Edits to a minibinder against a Terrabacteria group recombinase

The target is a recombinase from the Terrabacteria group.

Target sequence: MNIYEKLQSARVKLQSKKLKKSGKNKHTGFSYFELADFLPSVNMIFSEIGLCSNFSLCAEKAVLTIYDTESNDNITFETPTASAQLKGCTEVQSLGAVHTYLKRYLYLNALEIVEAETLDPLVGTDEIEEVNNNDDFDIIAGIDTLKNAKEISSYFNEYNTVVKNKSEFIKAINARRKAITEIS

Starting 92-residue minibinder: SSPVERAMAAAEQAFAGFAAFVEANGPDDPEAKEVVESLKGTLAFIRAEIAKTPPGETQHLINWLMNIMQFMKDYEPIVMRKKRRAERRRNQ

A model of the two together, with the target as the first chain:
Amino acid sequence: MNIYEKLQSARVKLQSKKLKKSGKNKHTGFSYFELADFLPSVNMIFSEIGLCSNFSLCAEKAVLTIYDTESNDNITFETPTASAQLKGCTEVQSLGAVHTYLKRYLYLNALEIVEAETLDPLVGTDEIEEVNNNDDFDIIAGIDTLKNAKEISSYFNEYNTVVKNKSEFIKAINARRKAITEIS
Amino acid sequence: SSPVERAMAAAEQAFAGFAAFVEANGPDDPEAKEVVESLKGTLAFIRAEIAKTPPGETQHLINWLMNIMQFMKDYEPIVMRKKRRAERRRNQ
């Protein structure tokens, strides 16, 4: 497995673990993931797959690097350090608070850990796992509405692991990218 | 090389391995061959999109390439299951 296959496998495995949010924002009422909620699981999965990571905070930017332990390959995720100020952190807040915030932010991005449902007042819908009654027919039919590469990529990312008829899915994607090319 | 070009090269190399896997394990599996052709067309499309996309706006293409590599990994067991079923029928 190359580093991209490893990271994607880690994302899928982490999604199956049903992580719990322990963080509370008393001003908004939203729950959020703290580092302790996901890092132990991330470290376990990375160890199993052959990845490791390093977080570094500098004056201008924060960097999360994911290393393949079986090759010389790596993937980097970066954000400006000033982005902590846009989230209500001040320059005079402790370095530990900025470090924790930016580390959490980069890990959530690198592993595509979704928090959007906890920002929704419909918390009860999270406890009712909607059985996706979209069988393959609805998933494949939805491909015909996709207008550009960005929409196709997002749709592929959402349904790739859940679609049962893999061959019909990729065939429909190929037909759709072809149709888009002919129109443009 | 840029991050998106590295991801593209990795996906193309993974596809070459997947195509060889299908040739070796499913030479009489027309569905698997159609999957190979569909992946080939989709990867060619992504390469063309990379050429048209500003360097700072390629993350969605990187993510798509990673998902295509996942698709190939998820499809390999399907080919092997069909192969084993065909071998059992031949041995009856």

All structures and binding outcomes described here are computed predictions, not measurements.

Round 1 makes the edit P3N in helix 1 of the binder, and its effect is predicted to be neutral. The proline only grazes target Y4, whereas the asparagine forms a backbone hydrogen bond with it, and binder R6 also settles against that tyrosine. These additions bring no evident advantage, so the starting design remains the running best.

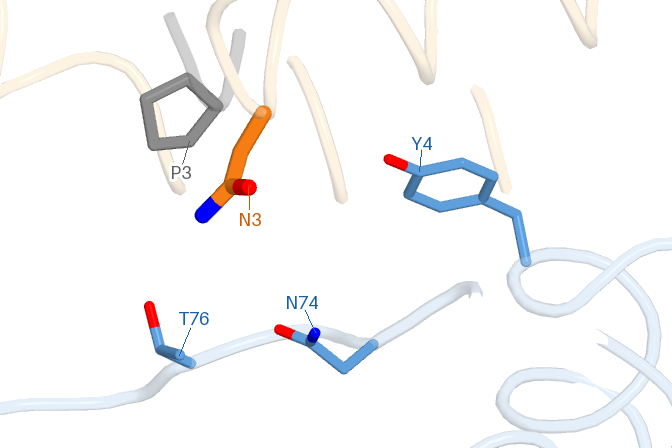
P3N is shown near target Y4, N74 and T76, with the old side chain in gray, the new one in orange and target residues in blue. Here and below, any dashes link polar atoms that lie close in one sampled model; the text counts only contacts that most of the models share.

In round 2, F71L in helix 3 is expected to reduce affinity. The phenylalanine lies against target F156, N160, K166 and I170. Leucine retains only F156 and N160, and binder W64 also loses its contact with target A149. The aromatic ring probably spans a surface that the shorter leucine cannot cover, and F71 is kept.

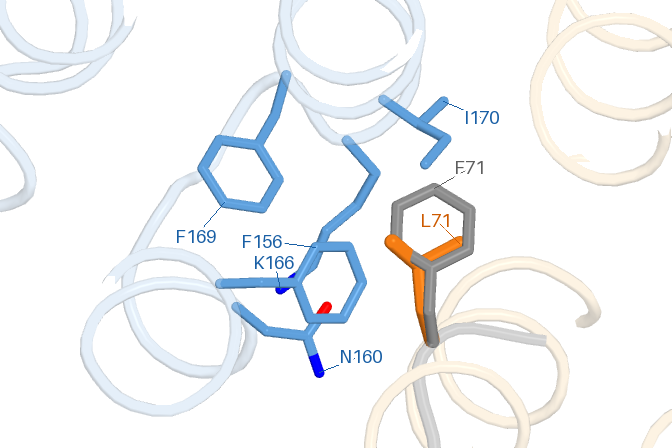
F71L is shown with target F156, N160, K166, F169 and I170.

Round 3 tests D74E in helix 3, with no appreciable change in predicted affinity. Aspartate hardly reaches target K166, while the longer glutamate rests against it and forms a salt bridge. The cost of desolvating and ordering two flexible charged side chains may cancel their attraction. The edit is not carried forward.

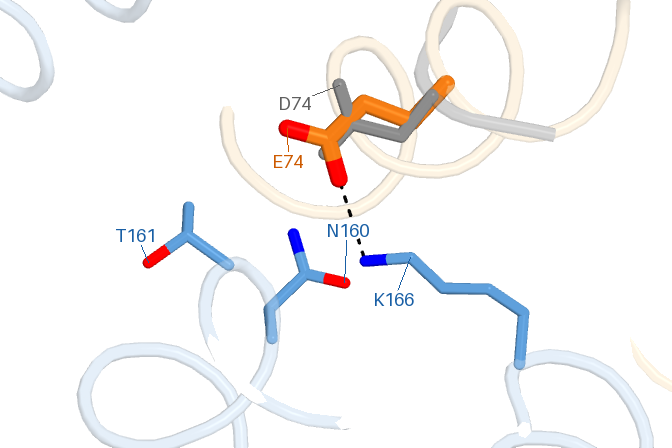
D74E appears beside target N160, T161 and K166.

W64A, the helix 3 edit of round 4, is predicted to destabilize the complex severely. The tryptophan covers target A149, I152, S153 and F156, and with alanine in its place the binder cannot be reliably positioned on the target. This suggests that the large indole anchors the binder on a mostly hydrophobic patch. W64 stays.

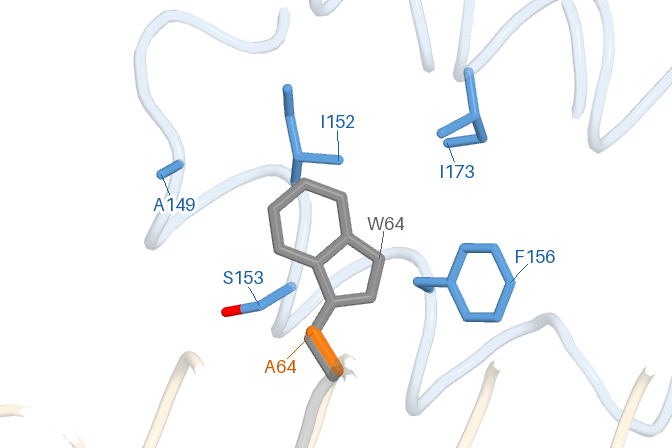
W64A is laid onto the earlier design's pose, with target A149, I152, S153, F156 and I173.

Round 5 introduces R6N in helix 1, which is expected to enhance affinity. Both arginine and asparagine make only marginal contact with target Y4, so the contacts do not explain the gain. The R6N variant becomes the running best.

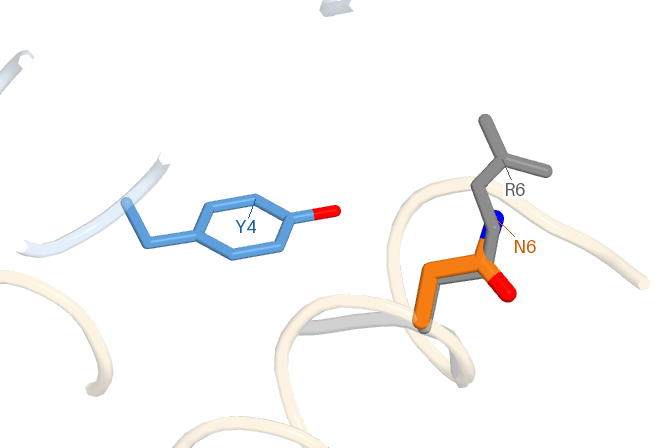
R6N is shown next to target Y4.

In round 6, the helix 3 edit K73R is predicted to be deleterious. The lysine sits against target E5, but arginine only brushes E5 and M1 of the target. Since the positive charge is preserved, the looser fit of the bulkier guanidinium group is a plausible cause. The running best keeps K73.

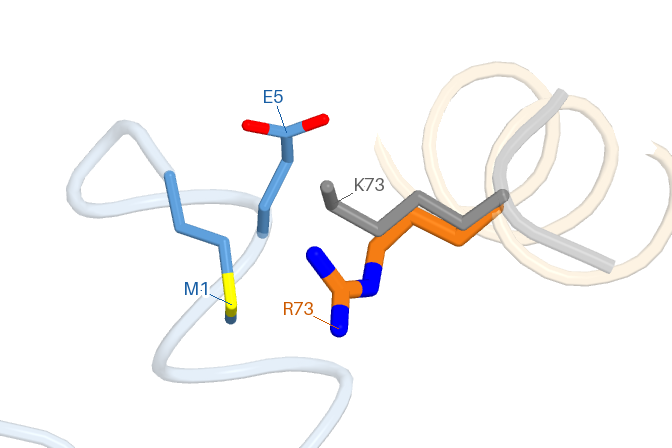
K73R is drawn with target M1 and E5.

Round 7 places S38F in helix 2 and is expected to reduce affinity sharply. The small serine fits against target I170 and N174, whereas the phenylalanine variant has no dependable modelled placement. A rigid ring probably needs more room than exists where the two helices meet. The edit is discarded.

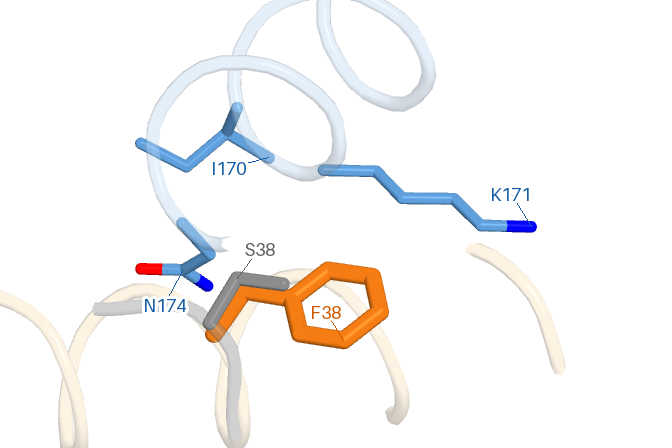
S38F is shown with target I170, K171 and N174.

For A10K in helix 1, tested in round 8, the predicted effect is neutral. The alanine touches target Y4, but the lysine finds no lasting partner. The binder also shifts, and its A7 and M66 lose their contacts with Y4. That so much can change at little cost suggests that this arrangement around the tyrosine is not critical. A10 is retained.

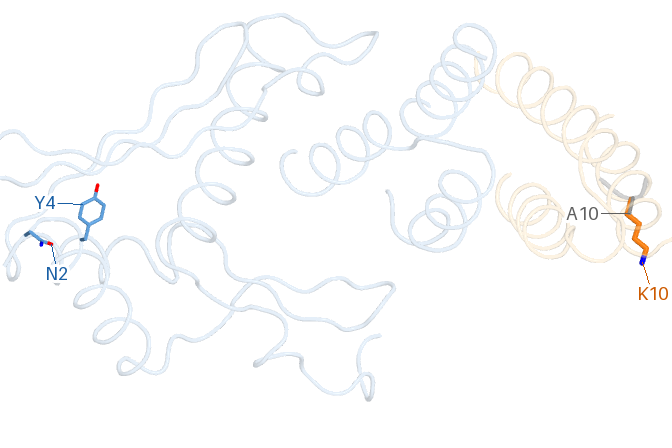
A10K appears near target N2 and Y4.

Round 9 makes G41Y in helix 2, which is expected to leave affinity about the same. The glycine backbone forms a hydrogen bond with target R177, and the tyrosine instead lies against that arginine. One interaction appears to substitute for the other, and the running best is unchanged.

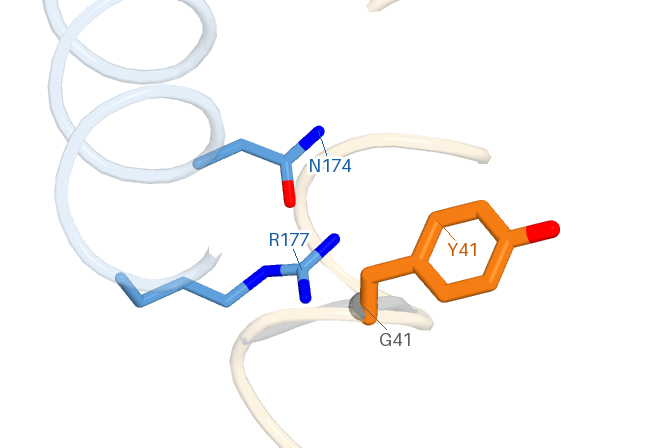
G41Y is shown beside target N174 and R177.

In round 10, S38E in helix 2 is predicted to destabilize the complex. Glutamate keeps the serine's contacts with target I170 and N174, reaches K171 and adds a hydrogen bond to N174. However, binder V35 loses contact with target I170. The longer side chain may disturb neighbouring hydrophobic packing by more than its polar contacts repay, and it is not adopted.

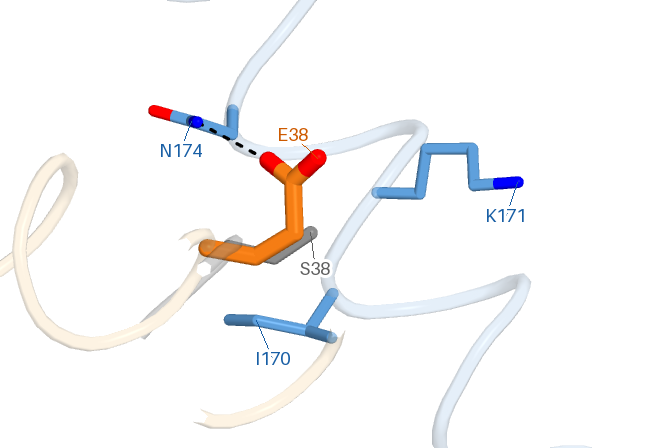
S38E is drawn with target I170, K171 and N174.

Round 11 tries S38R at the same site, an edit predicted to be strongly deleterious. Arginine also adds target K171 to the serine's partners, but binder E34 loses its salt bridge to K171 and binder M69 leaves target E5. New contacts from binder Q59 to target F77 and from binder N63 to target R11 do not compensate. Repulsion from K171 may contribute, although limited space is the simplest reading of the losses with aromatic, acidic and basic replacements alike. S38 remains.

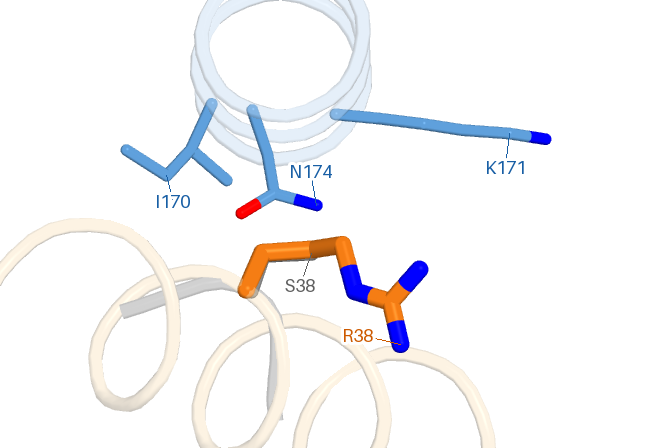
S38R appears with target I170, K171 and N174.

T42I, made in helix 2 in round 12, is predicted to stabilize the complex. The threonine only skims target I170, I173, N174 and R177, while isoleucine fits closely against I170, I173 and N174. Exchanging a hydroxyl for an ethyl group probably fills spare space and better matches the two target isoleucines. T42I joins R6N in the running best.

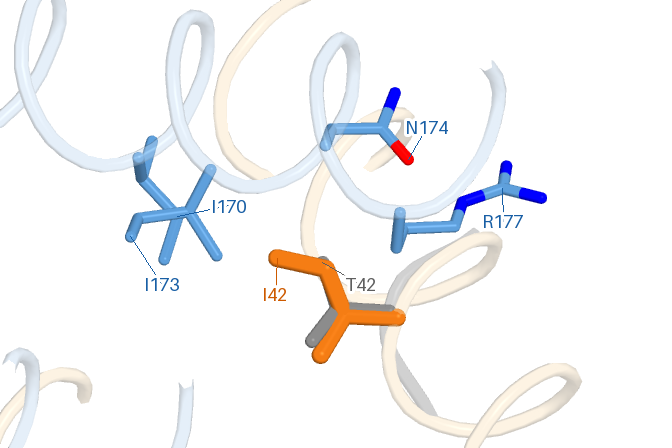
T42I is shown with target I170, I173, N174 and R177.

Round 13 tests H60W in helix 3, and the edit is expected to reduce affinity. Histidine contacts target K150, and tryptophan extends that footprint to A149 and S153. Meanwhile, the backbone hydrogen bond from binder G41 to target R177 disappears. Accommodating the larger ring may alter how helix 2 sits, so that wider local contact comes at a net cost. H60 is kept.

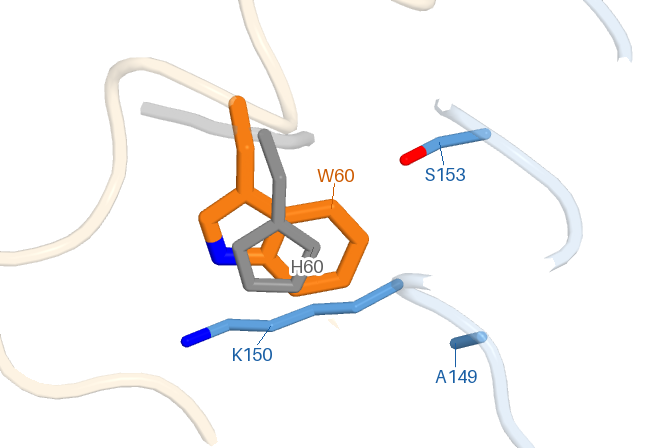
H60W is drawn beside target A149, K150 and S153.

In round 14, E57D in a binder loop is predicted to be deleterious. Neither glutamate nor aspartate makes persistent contact with the target, which leaves the loss unexplained by the interface. The edit is dropped.

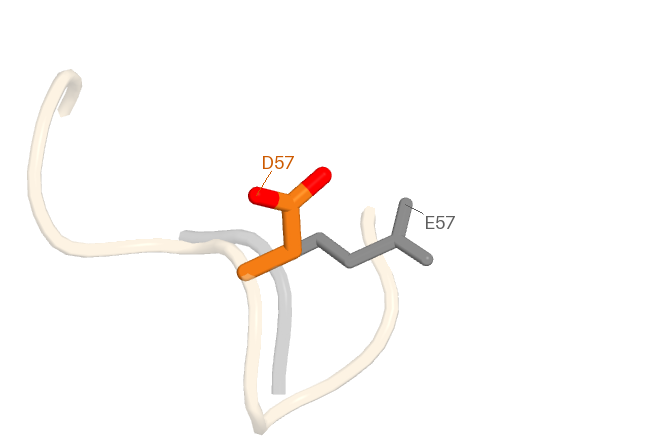
E57D is shown with no target residue close enough to be drawn.

Round 15 introduces K73M in helix 3, with a neutral predicted outcome. In the current running best, the lysine no longer holds a stable contact with the target, whereas methionine leans on target E5. A nonpolar side chain probably gains little from a charged neighbour, and the edit is not carried forward.

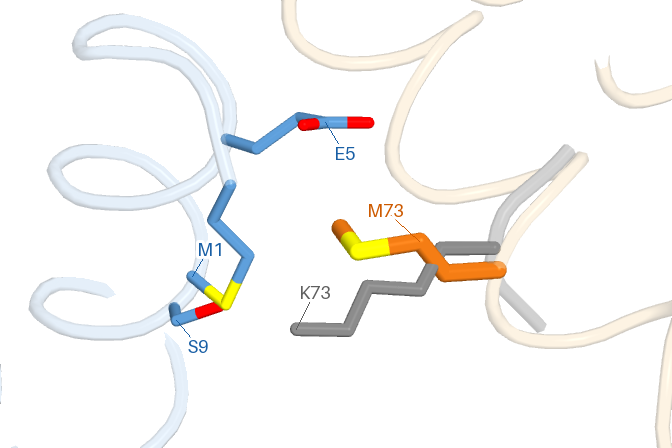
K73M appears with target M1, E5 and S9.

The best design overall carries R6N and T42I. Together they are expected to enhance affinity greatly over the starting design, and the interface is modelled with confidence.

Final sequence: SSPVENAMAAAEQAFAGFAAFVEANGPDDPEAKEVVESLKGILAFIRAEIAKTPPGETQHLINWLMNIMQFMKDYEPIVMRKKRRAERRRNQ

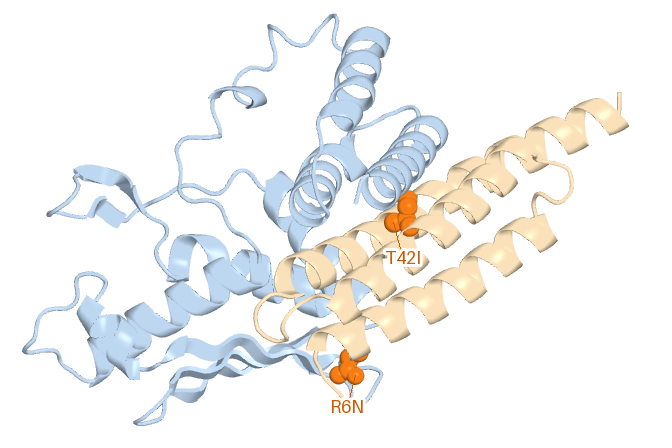
The final complex is shown with the target in pale blue, the binder in pale orange and the side chains changed by R6N and T42I as orange spheres.

The predictions favor a binder that engages this target mainly through helices 2 and 3. On helix 3, they favor large aromatic side chains at two sites: W64 against target A149, I152, S153 and F156, and F71 reaching from target F156 to I170. On helix 2, they favor a small residue such as serine at position 38 and the hydrophobic isoleucine at position 42, both facing target I170 and N174. Asparagine is preferred to arginine at binder position 6, and glutamate to aspartate at 57, for reasons the contacts do not reveal. Binder M66 and N67 also contact the target broadly, but their preferences are untested.

The predictions argue against shrinking binder W64 or F71, enlarging S38, or placing tryptophan at 60 or arginine at 73. Added contacts at binder positions 3, 73 and 74 bring no clear benefit. Overall, they favor filling space beside the target's hydrophobic residues while preserving the neighbouring interactions of binder E34, V35 and G41 with target K171, I170 and R177, respectively.